Client: The target is a bacterial phosphoadenosine phosphosulfate reductase family protein.

Target sequence: MRWCSPALKIDVLAAAIRNQPRFLDGRTLVITGERAEESPSRARYATLEPHRTSTLARAVDHWRPVHDWTERLTWDAISQARIRPHPAYVLGWGRLSCRACIFGSPDQWATLRLVFPAAFRRVAAREVASGKTIHRSFTVTQLADRGTAFPAATLHPDELAQADDPVWRLSILADRWTLPAGAFGDHAGTP

Starting minibinder: MDEFEIEVVDRILSAFVFKASYNGESRQVVVPEGDVYLLLNKKLLKELLKEVFKASKESAKKRNQ

A model of the two together, with the target as the first chain:
């Protein structure tokens, strides 16, 4: 899986930094996009601090350059710089989470079944093998049947292909820029 | 014109590793793929990294005492 929740990304990234020899030479800077607006706990983060992987032997700093930005300012800046939005937002996901999030909406499960059927089948097979549903009341097949796939998920073949590719192939800059379908993507709705 | 360079050198699962160099100093820079937009433009990134390089030198001096 290439799109992970922020928490999973933090732990997996920290493990990589702790274990790879390249991070013992010189100083490393981790740049992340947490914003104060996102939650009370994120509002308490420092803009620049030692990263949680920093030790006497491994110098790692953590920098949050957009900590005081709104979501609107963030998308405005991305648009002005013509930076390609993350594929998850382009396909219609409103947050960067794993494709098969156990708390996924019926629409997210319907989308996964439509455009990532092998991933969907793996989750469904795990339900059969364990005898337990991931959702307390429904199988993922039942959830997907109740949902409507994101329309954008079928309109962006390059972003779909990137989701399964361990090599990043998309350009950082976009020739033409549009607000992705997932931007502002819970029930708030408008920019 | 100041010398500023940044290049992708690797990928760690869902993060990119860049090498960023400014006036003879370099750092490994790790950016999660969802945060790549933080590379807005070279001028803004260069100014921001100058402040981080400065702050990092001050932190290293404290640790050596």
């Amino acid at each position: 899986m290439r799109w992970c929740s922020p928490a999973l990304k933090i732990d997996v990234l920290a493990a990589a930094i702790r274990n790879q020899p390249r991070f013992l030479d010189g100083r490393t800077l981790v740049i992340t996009g947490e914003r104060a607006e996102e939650s009370p706990s994120r509002a308490r983060y420092a803009t620049l601090e030692p990263h949680r992987t920093s030790t006497l032997a491994r110098a790692v700093d953590h920098w949050r350059p957009v900590h005081d930005w709104t979501e609107r300012l963030t998308w405005d800046a991305i648009s002005q710089a013509r930076i390609r939005p993350h594929p998850a937002y382009v396909l219609g996901w409103g947050r960067l989470s794993c494709r098969a999030c156990i708390f996924g909406s019926p629409d997210q499960w319907a989308t996964l079944r439509l455009v990532f059927p092998a991933a969907f089948r793996r989750v469904a097979a795990r339900e059969v093998a364990s005898g337990k549903t991931i959702h307390r009341s429904f199988t993922v097949t039942q959830l997907a049947d109740r949902g409507t796939a994101f329309p954008a998920a079928t309109l962006h073949p390059d972003e779909l292909a990137q989701a399964d590719d361990p090599v990043w192939r998309l350009s950082i800059l976009a020739d033409r820029w549009t607000l992705p379908a997932g931007a502002f993507g819970d029930h708030a709705g408008t920019p | 014109m100041d010398e500023f360079e940044i290049e992708v050198v690797d990928r760690i699962l869902s993060a990119f590793v860049f090498k960023a160099s400014y006036n003879g100093e370099s750092r490994q820079v790790v950016v999660p793929e969802g945060d790549v937009y933080l590379l807005l433009n070279k001028k803004l990134l260069k100014e921001l990294l100058k402040e981080v390089f400065k702050a990092s030198k001050e932190s290293a001096k404290k640790r050596n005492q």

Consultant: Every complex we discuss is modeled, and every outcome is a prediction rather than a measurement.

Client: Do the binder swaps p.Tyr37Arg and p.Leu38Val improve on the starting design?

Consultant: No, predicted binding declines. Arg37 gains a salt bridge to target Glu38, but sits near the target's like-charged Arg35 and loses the tyrosine's packing on Thr74 and Ile83. The shorter Val38 keeps target Ile31 but misses Thr32, Pro65 and Val66. Lost packing probably outweighs the new charge pair.

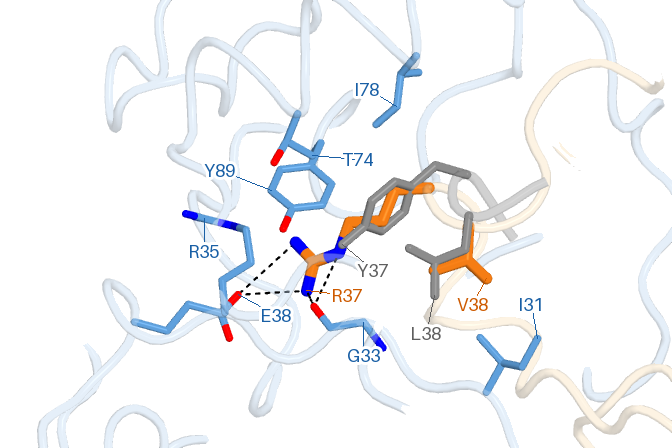
p.Tyr37Arg and p.Leu38Val near target Ile31, Arg35, Glu38 and Ile78, with old side chains gray, new ones orange and target residues blue. Here and below, any dashes link polar atoms that lie close in one sampled model; the text follows the consensus of the predictions, so the two can differ.

Client: Do p.Val30Lys and p.Leu49Phe make a weaker binder?

Consultant: Yes, weaker in the model. Binder Val30 lies in a strand paired with the target's, its side chain against target Leu13, Phe23 and Val30. Lysine keeps the pairing but loses Phe23 and brings charge to a greasy patch. Binder residue 49 also moves from target Trp63 to Leu29, so either swap could be responsible.

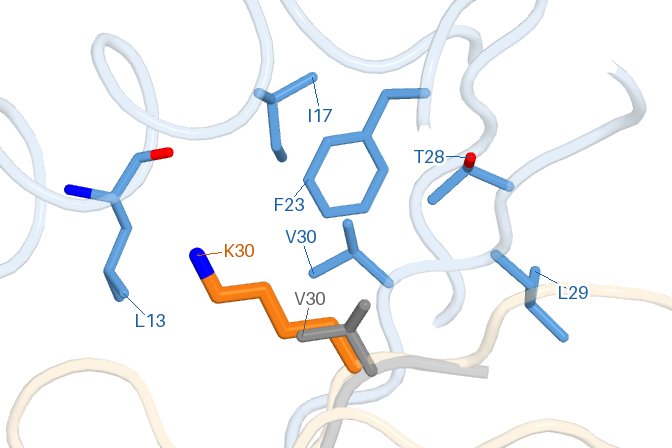
p.Val30Lys beside target Leu13, Phe23 and Val30.

Client: How would you describe the impact of p.Pro32Glu and p.Glu33His?

Consultant: Negative, the prediction suggests. Originally, these binder loop residues touch target Thr32, His86 and Trp168. Proline's rigidity may help shape the loop, but the new complex cannot be placed reliably, so that remains a guess.

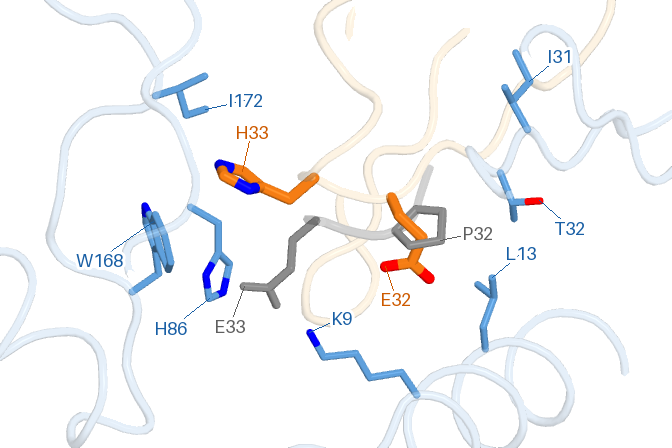
p.Pro32Glu and p.Glu33His with target Thr32, His86 and Trp168.

Client: Is the design with p.Ser14Gly and p.Leu44Arg worse?

Consultant: No, it is predicted to be better, and becomes the working design. Leu44, in the binder's second helix, has no lasting target contact, whereas arginine's long chain lies against target Trp63 and Pro65 and hydrogen-bonds to the Pro65 backbone. That plausibly explains the gain, although Gly14, replacing a serine that only grazes the target, could contribute indirectly.

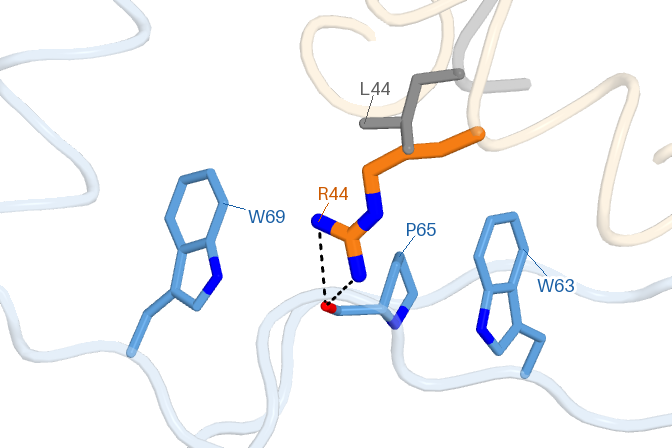
p.Leu44Arg near target Trp63, Pro65 and Trp69, with the old binder laid onto the new pose.

Client: With p.Glu33Ile and p.Leu38Tyr, does the binder hold on any differently?

Consultant: Yes, it is expected to lose hold. Ile33 still meets target Trp168, and Tyr38 keeps leucine's partners while adding target Gly33. Elsewhere, binder Arg11 loses its hydrogen bond to target Pro166, and binder Phe16 leaves Trp168. The bulky ring may shift the fit.

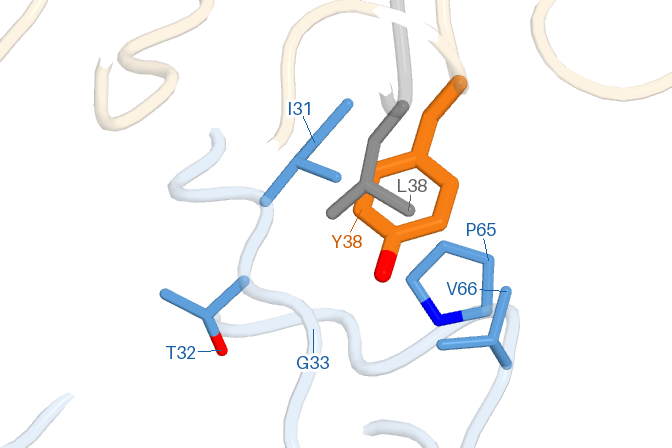
p.Leu38Tyr among target Ile31, Thr32, Gly33, Pro65 and Val66.

Client: Compared with the working design, do p.Leu13Lys and p.Val36Ala improve binding?

Consultant: No, predicted binding is on a par, so neither is kept. Lysine's hydrocarbon stem can lean on target Val12 as leucine does, and Val36 has only a glancing contact with target Ile172 to lose.

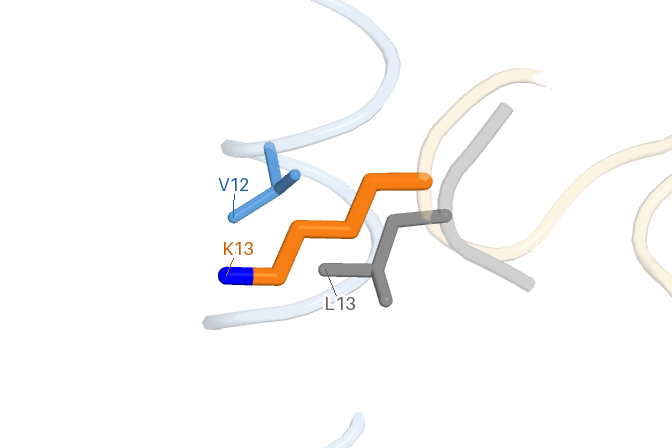
p.Leu13Lys next to target Val12.

Client: I wonder whether p.Asp10Leu and p.Asp35Ser weaken the binder.

Consultant: They do, by prediction. Leu10 still touches target Arg22 but cannot form aspartate's salt bridge. Ser35, in the binder's first helix, gives up packing on target Thr32 and a hydrogen bond to the Gly33 backbone. Either loss could matter.

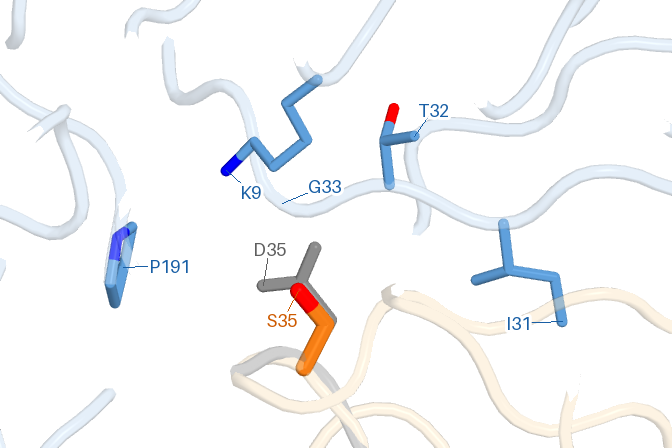
p.Asp35Ser near target Thr32 and Gly33.

Client: What is the impact of p.Val30Ala and p.Arg44Lys?

Consultant: Most likely negative, according to the model. Ala30 preserves the strand pairing but is too short for target Leu13, Phe23 and Val30. Lys44 retains the charge, yet merely brushes target Trp63 and loses the Pro65 hydrogen bond, suggesting that arginine's flat, hydrogen-bonding tip matters.

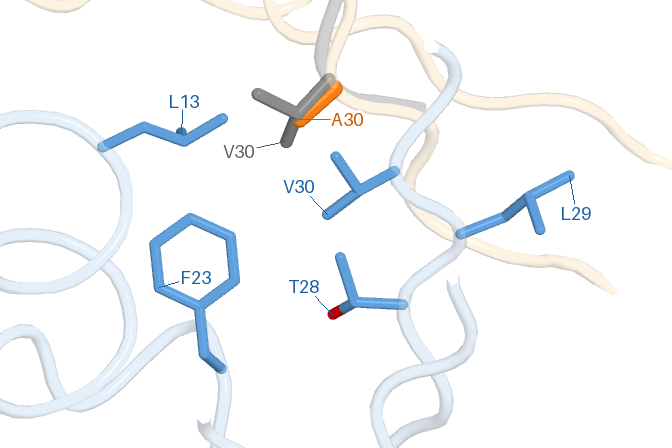
p.Val30Ala facing target Leu13, Phe23 and Val30.

Client: Are p.Leu38Met and p.Leu48Tyr worse than the working design?

Consultant: No, the predictions are comparable, and the working design stays. Flexible, nonpolar Met38 covers much the same target patch as leucine, including Ile31, Pro65 and Val66. Tyr48 keeps its packing and adds a hydrogen bond to target Asp61, without evident net benefit.

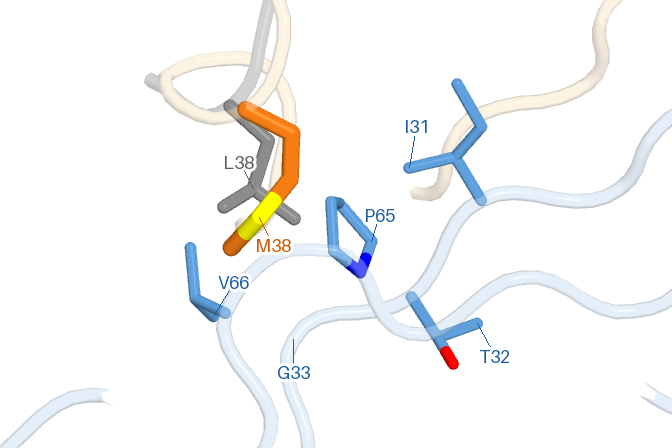
p.Leu38Met against target Ile31, Pro65 and Val66.

Client: Do p.Glu33Lys and p.Gln65Phe change its hold?

Consultant: Not really; the modeled hold is as before, and neither is adopted. Lys33 leaves target Trp168 and only skims Pro166, so the acid seems dispensable. The binder's last residue makes no steady contact in either form.

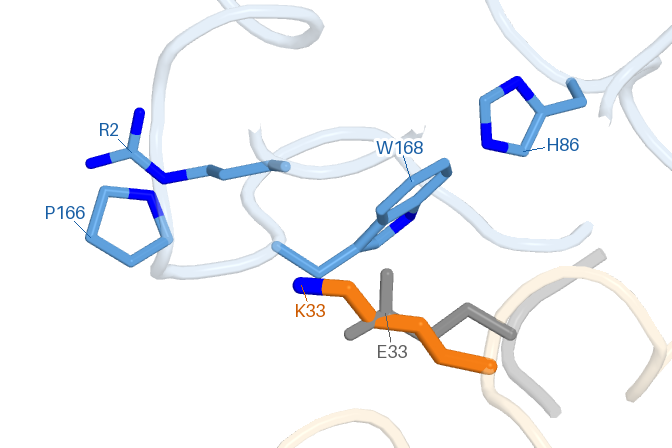
p.Glu33Lys near target Pro166 and Trp168.

Client: Does binding improve with p.Val30Ser and p.Gly34Glu?

Consultant: No, computed binding declines. Glu34 gains a salt bridge to target Lys9 and packs against His86 and Leu96, but small, polar Ser30 loses target Phe23 and Val30. Binder Gln28 also drops a backbone hydrogen bond to target Arg27. Every replacement for binder Val30 so far accompanies a predicted decline, although each has a partner swap.

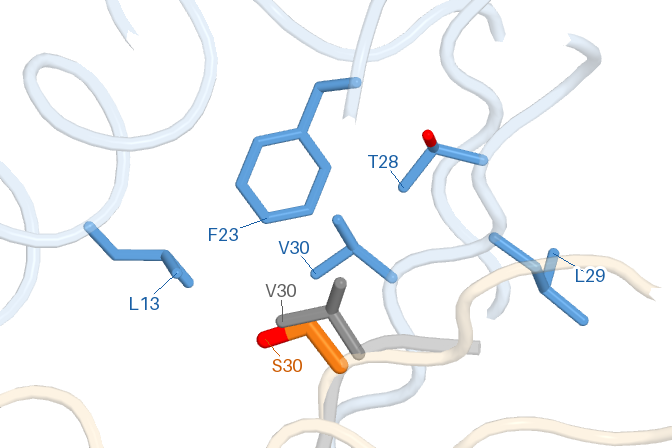
p.Val30Ser with target Leu13, Phe23 and Val30.

Client: Would p.Arg27Leu and p.Leu48Lys give a weaker binder?

Consultant: Not weaker; predicted to be stronger, in fact, and both join the working design. Binder Arg27 sits close to the target's own Arg27, and leucine keeps that contact without the likely repulsion. Lys48 retains target Trp63 but loses Leu29 and Leu48. Charge relief is the simplest reading, though the swaps are not separated.

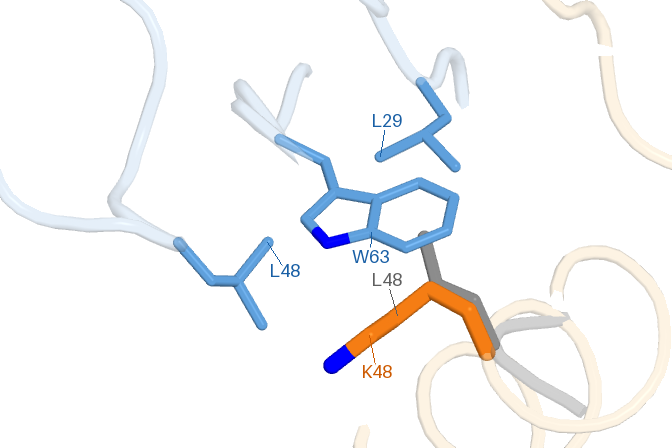
p.Leu48Lys beside target Leu29, Leu48 and Trp63.

Client: How do p.Leu13Pro and p.Tyr37Phe affect binding?

Consultant: Negligibly, the model suggests, so neither is retained. Pro13 still rests on target Val12. Phe37 keeps target Thr74 and Ile78 and trades Ile83 for Val66, implying that the ring matters more than the hydroxyl.

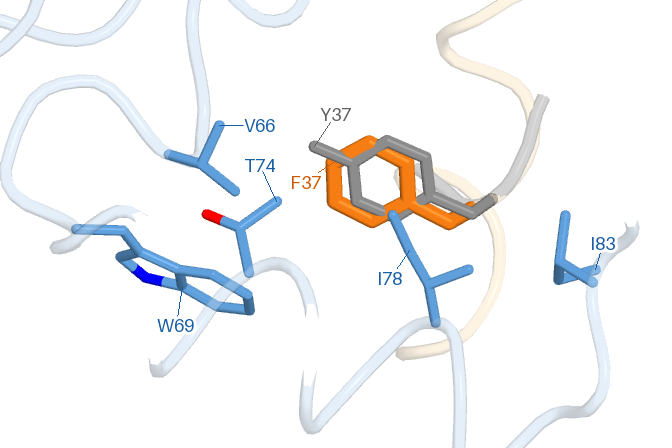
p.Tyr37Phe among target Val66, Thr74, Ile78 and Ile83.

Client: Is the design carrying p.Glu33Ala and p.Leu40Gln worse?

Consultant: No, it is comparable in prediction, leaving the working design unchanged. Ala33 still touches target Trp168, and Gln40 lies against target Ala81 and Ile83 as leucine does. Both positions appear fairly tolerant.

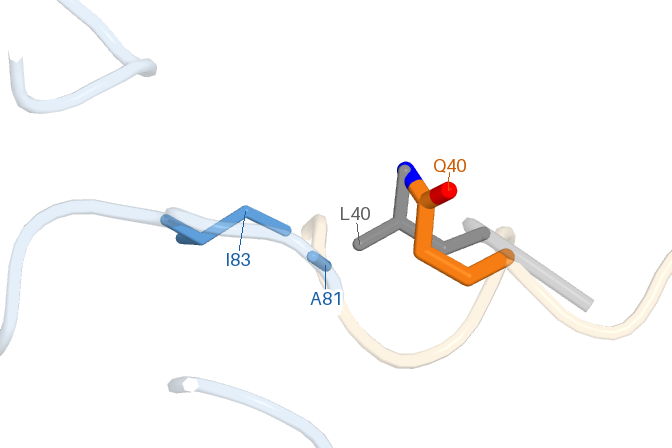
p.Leu40Gln near target Ala81 and Ile83.

Client: If we bring in p.Leu13Pro and p.Glu33Pro, does the hold differ?

Consultant: Yes, it is predicted to hold on better, and both are kept. Pro13 now reaches target Val167 as well as Val12, while Pro33 keeps target Trp168. Binder Gly14 and Arg11 gain hydrogen bonds to the backbone of target Pro166 and Leu170, respectively. The prolines may stiffen the binder's loops in a helpful shape. Since Pro13 brings no predicted gain alongside Phe37, Pro33 or the combination may be what counts.

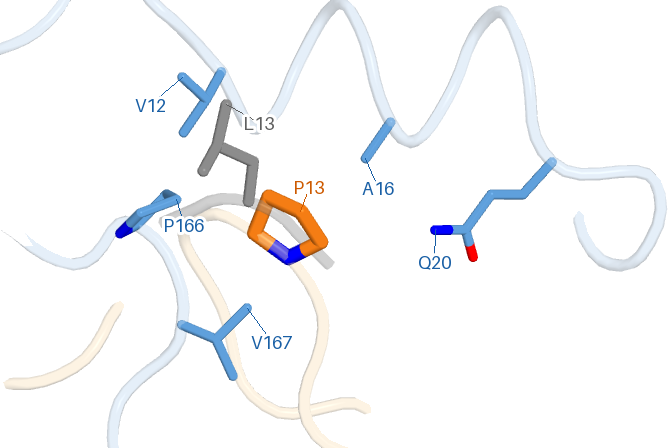
p.Leu13Pro with target Val12, Pro166 and Val167.

Client: Which design is best overall?

Consultant: This last one, carrying p.Leu13Pro, p.Ser14Gly, p.Arg27Leu, p.Glu33Pro, p.Leu44Arg and p.Leu48Lys. Its predicted binding is far better than the starting design's, and its interface is modeled with confidence.

Final sequence: MDEFEIEVVDRIPGAFVFKASYNGESLQVVVPPGDVYLLLNKKRLKEKLKEVFKASKESAKKRNQ

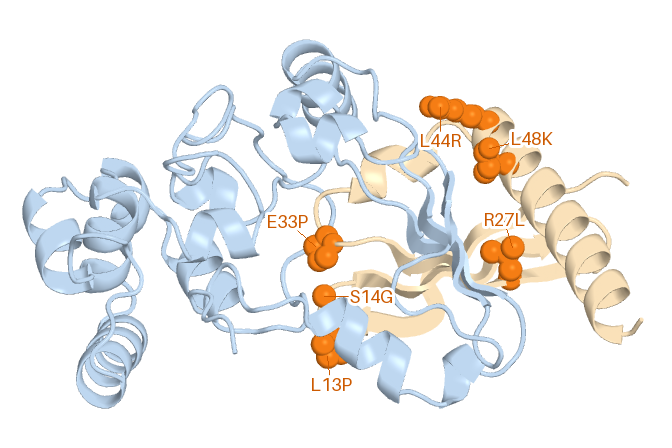
The final complex, with the target pale blue, the binder pale orange and side chains that differ from the start as orange spheres.

Client: So what does this target want from a binder?

Consultant: The predictions favor a binder strand, through Gln28 and Val30, paired with target residues 27 to 31, with valine filling the nonpolar patch at target Leu13 and Phe23. The binder's first helix does best with an aromatic ring at 37 and leucine or methionine at 38. Around that core, the models favor binder Asp10 by target Arg22, Asp35 by target Gly33, Arg44 over target Trp63 and Pro65, and prolines at binder 13, 32 and 33, with Gly14 meeting the target's Pro166 backbone.

They disfavor small or charged replacements at binder 30, valine or tyrosine at 38, and arginine facing target Arg27 or Arg35. Because the swaps come in pairs, each single-position preference remains an inference.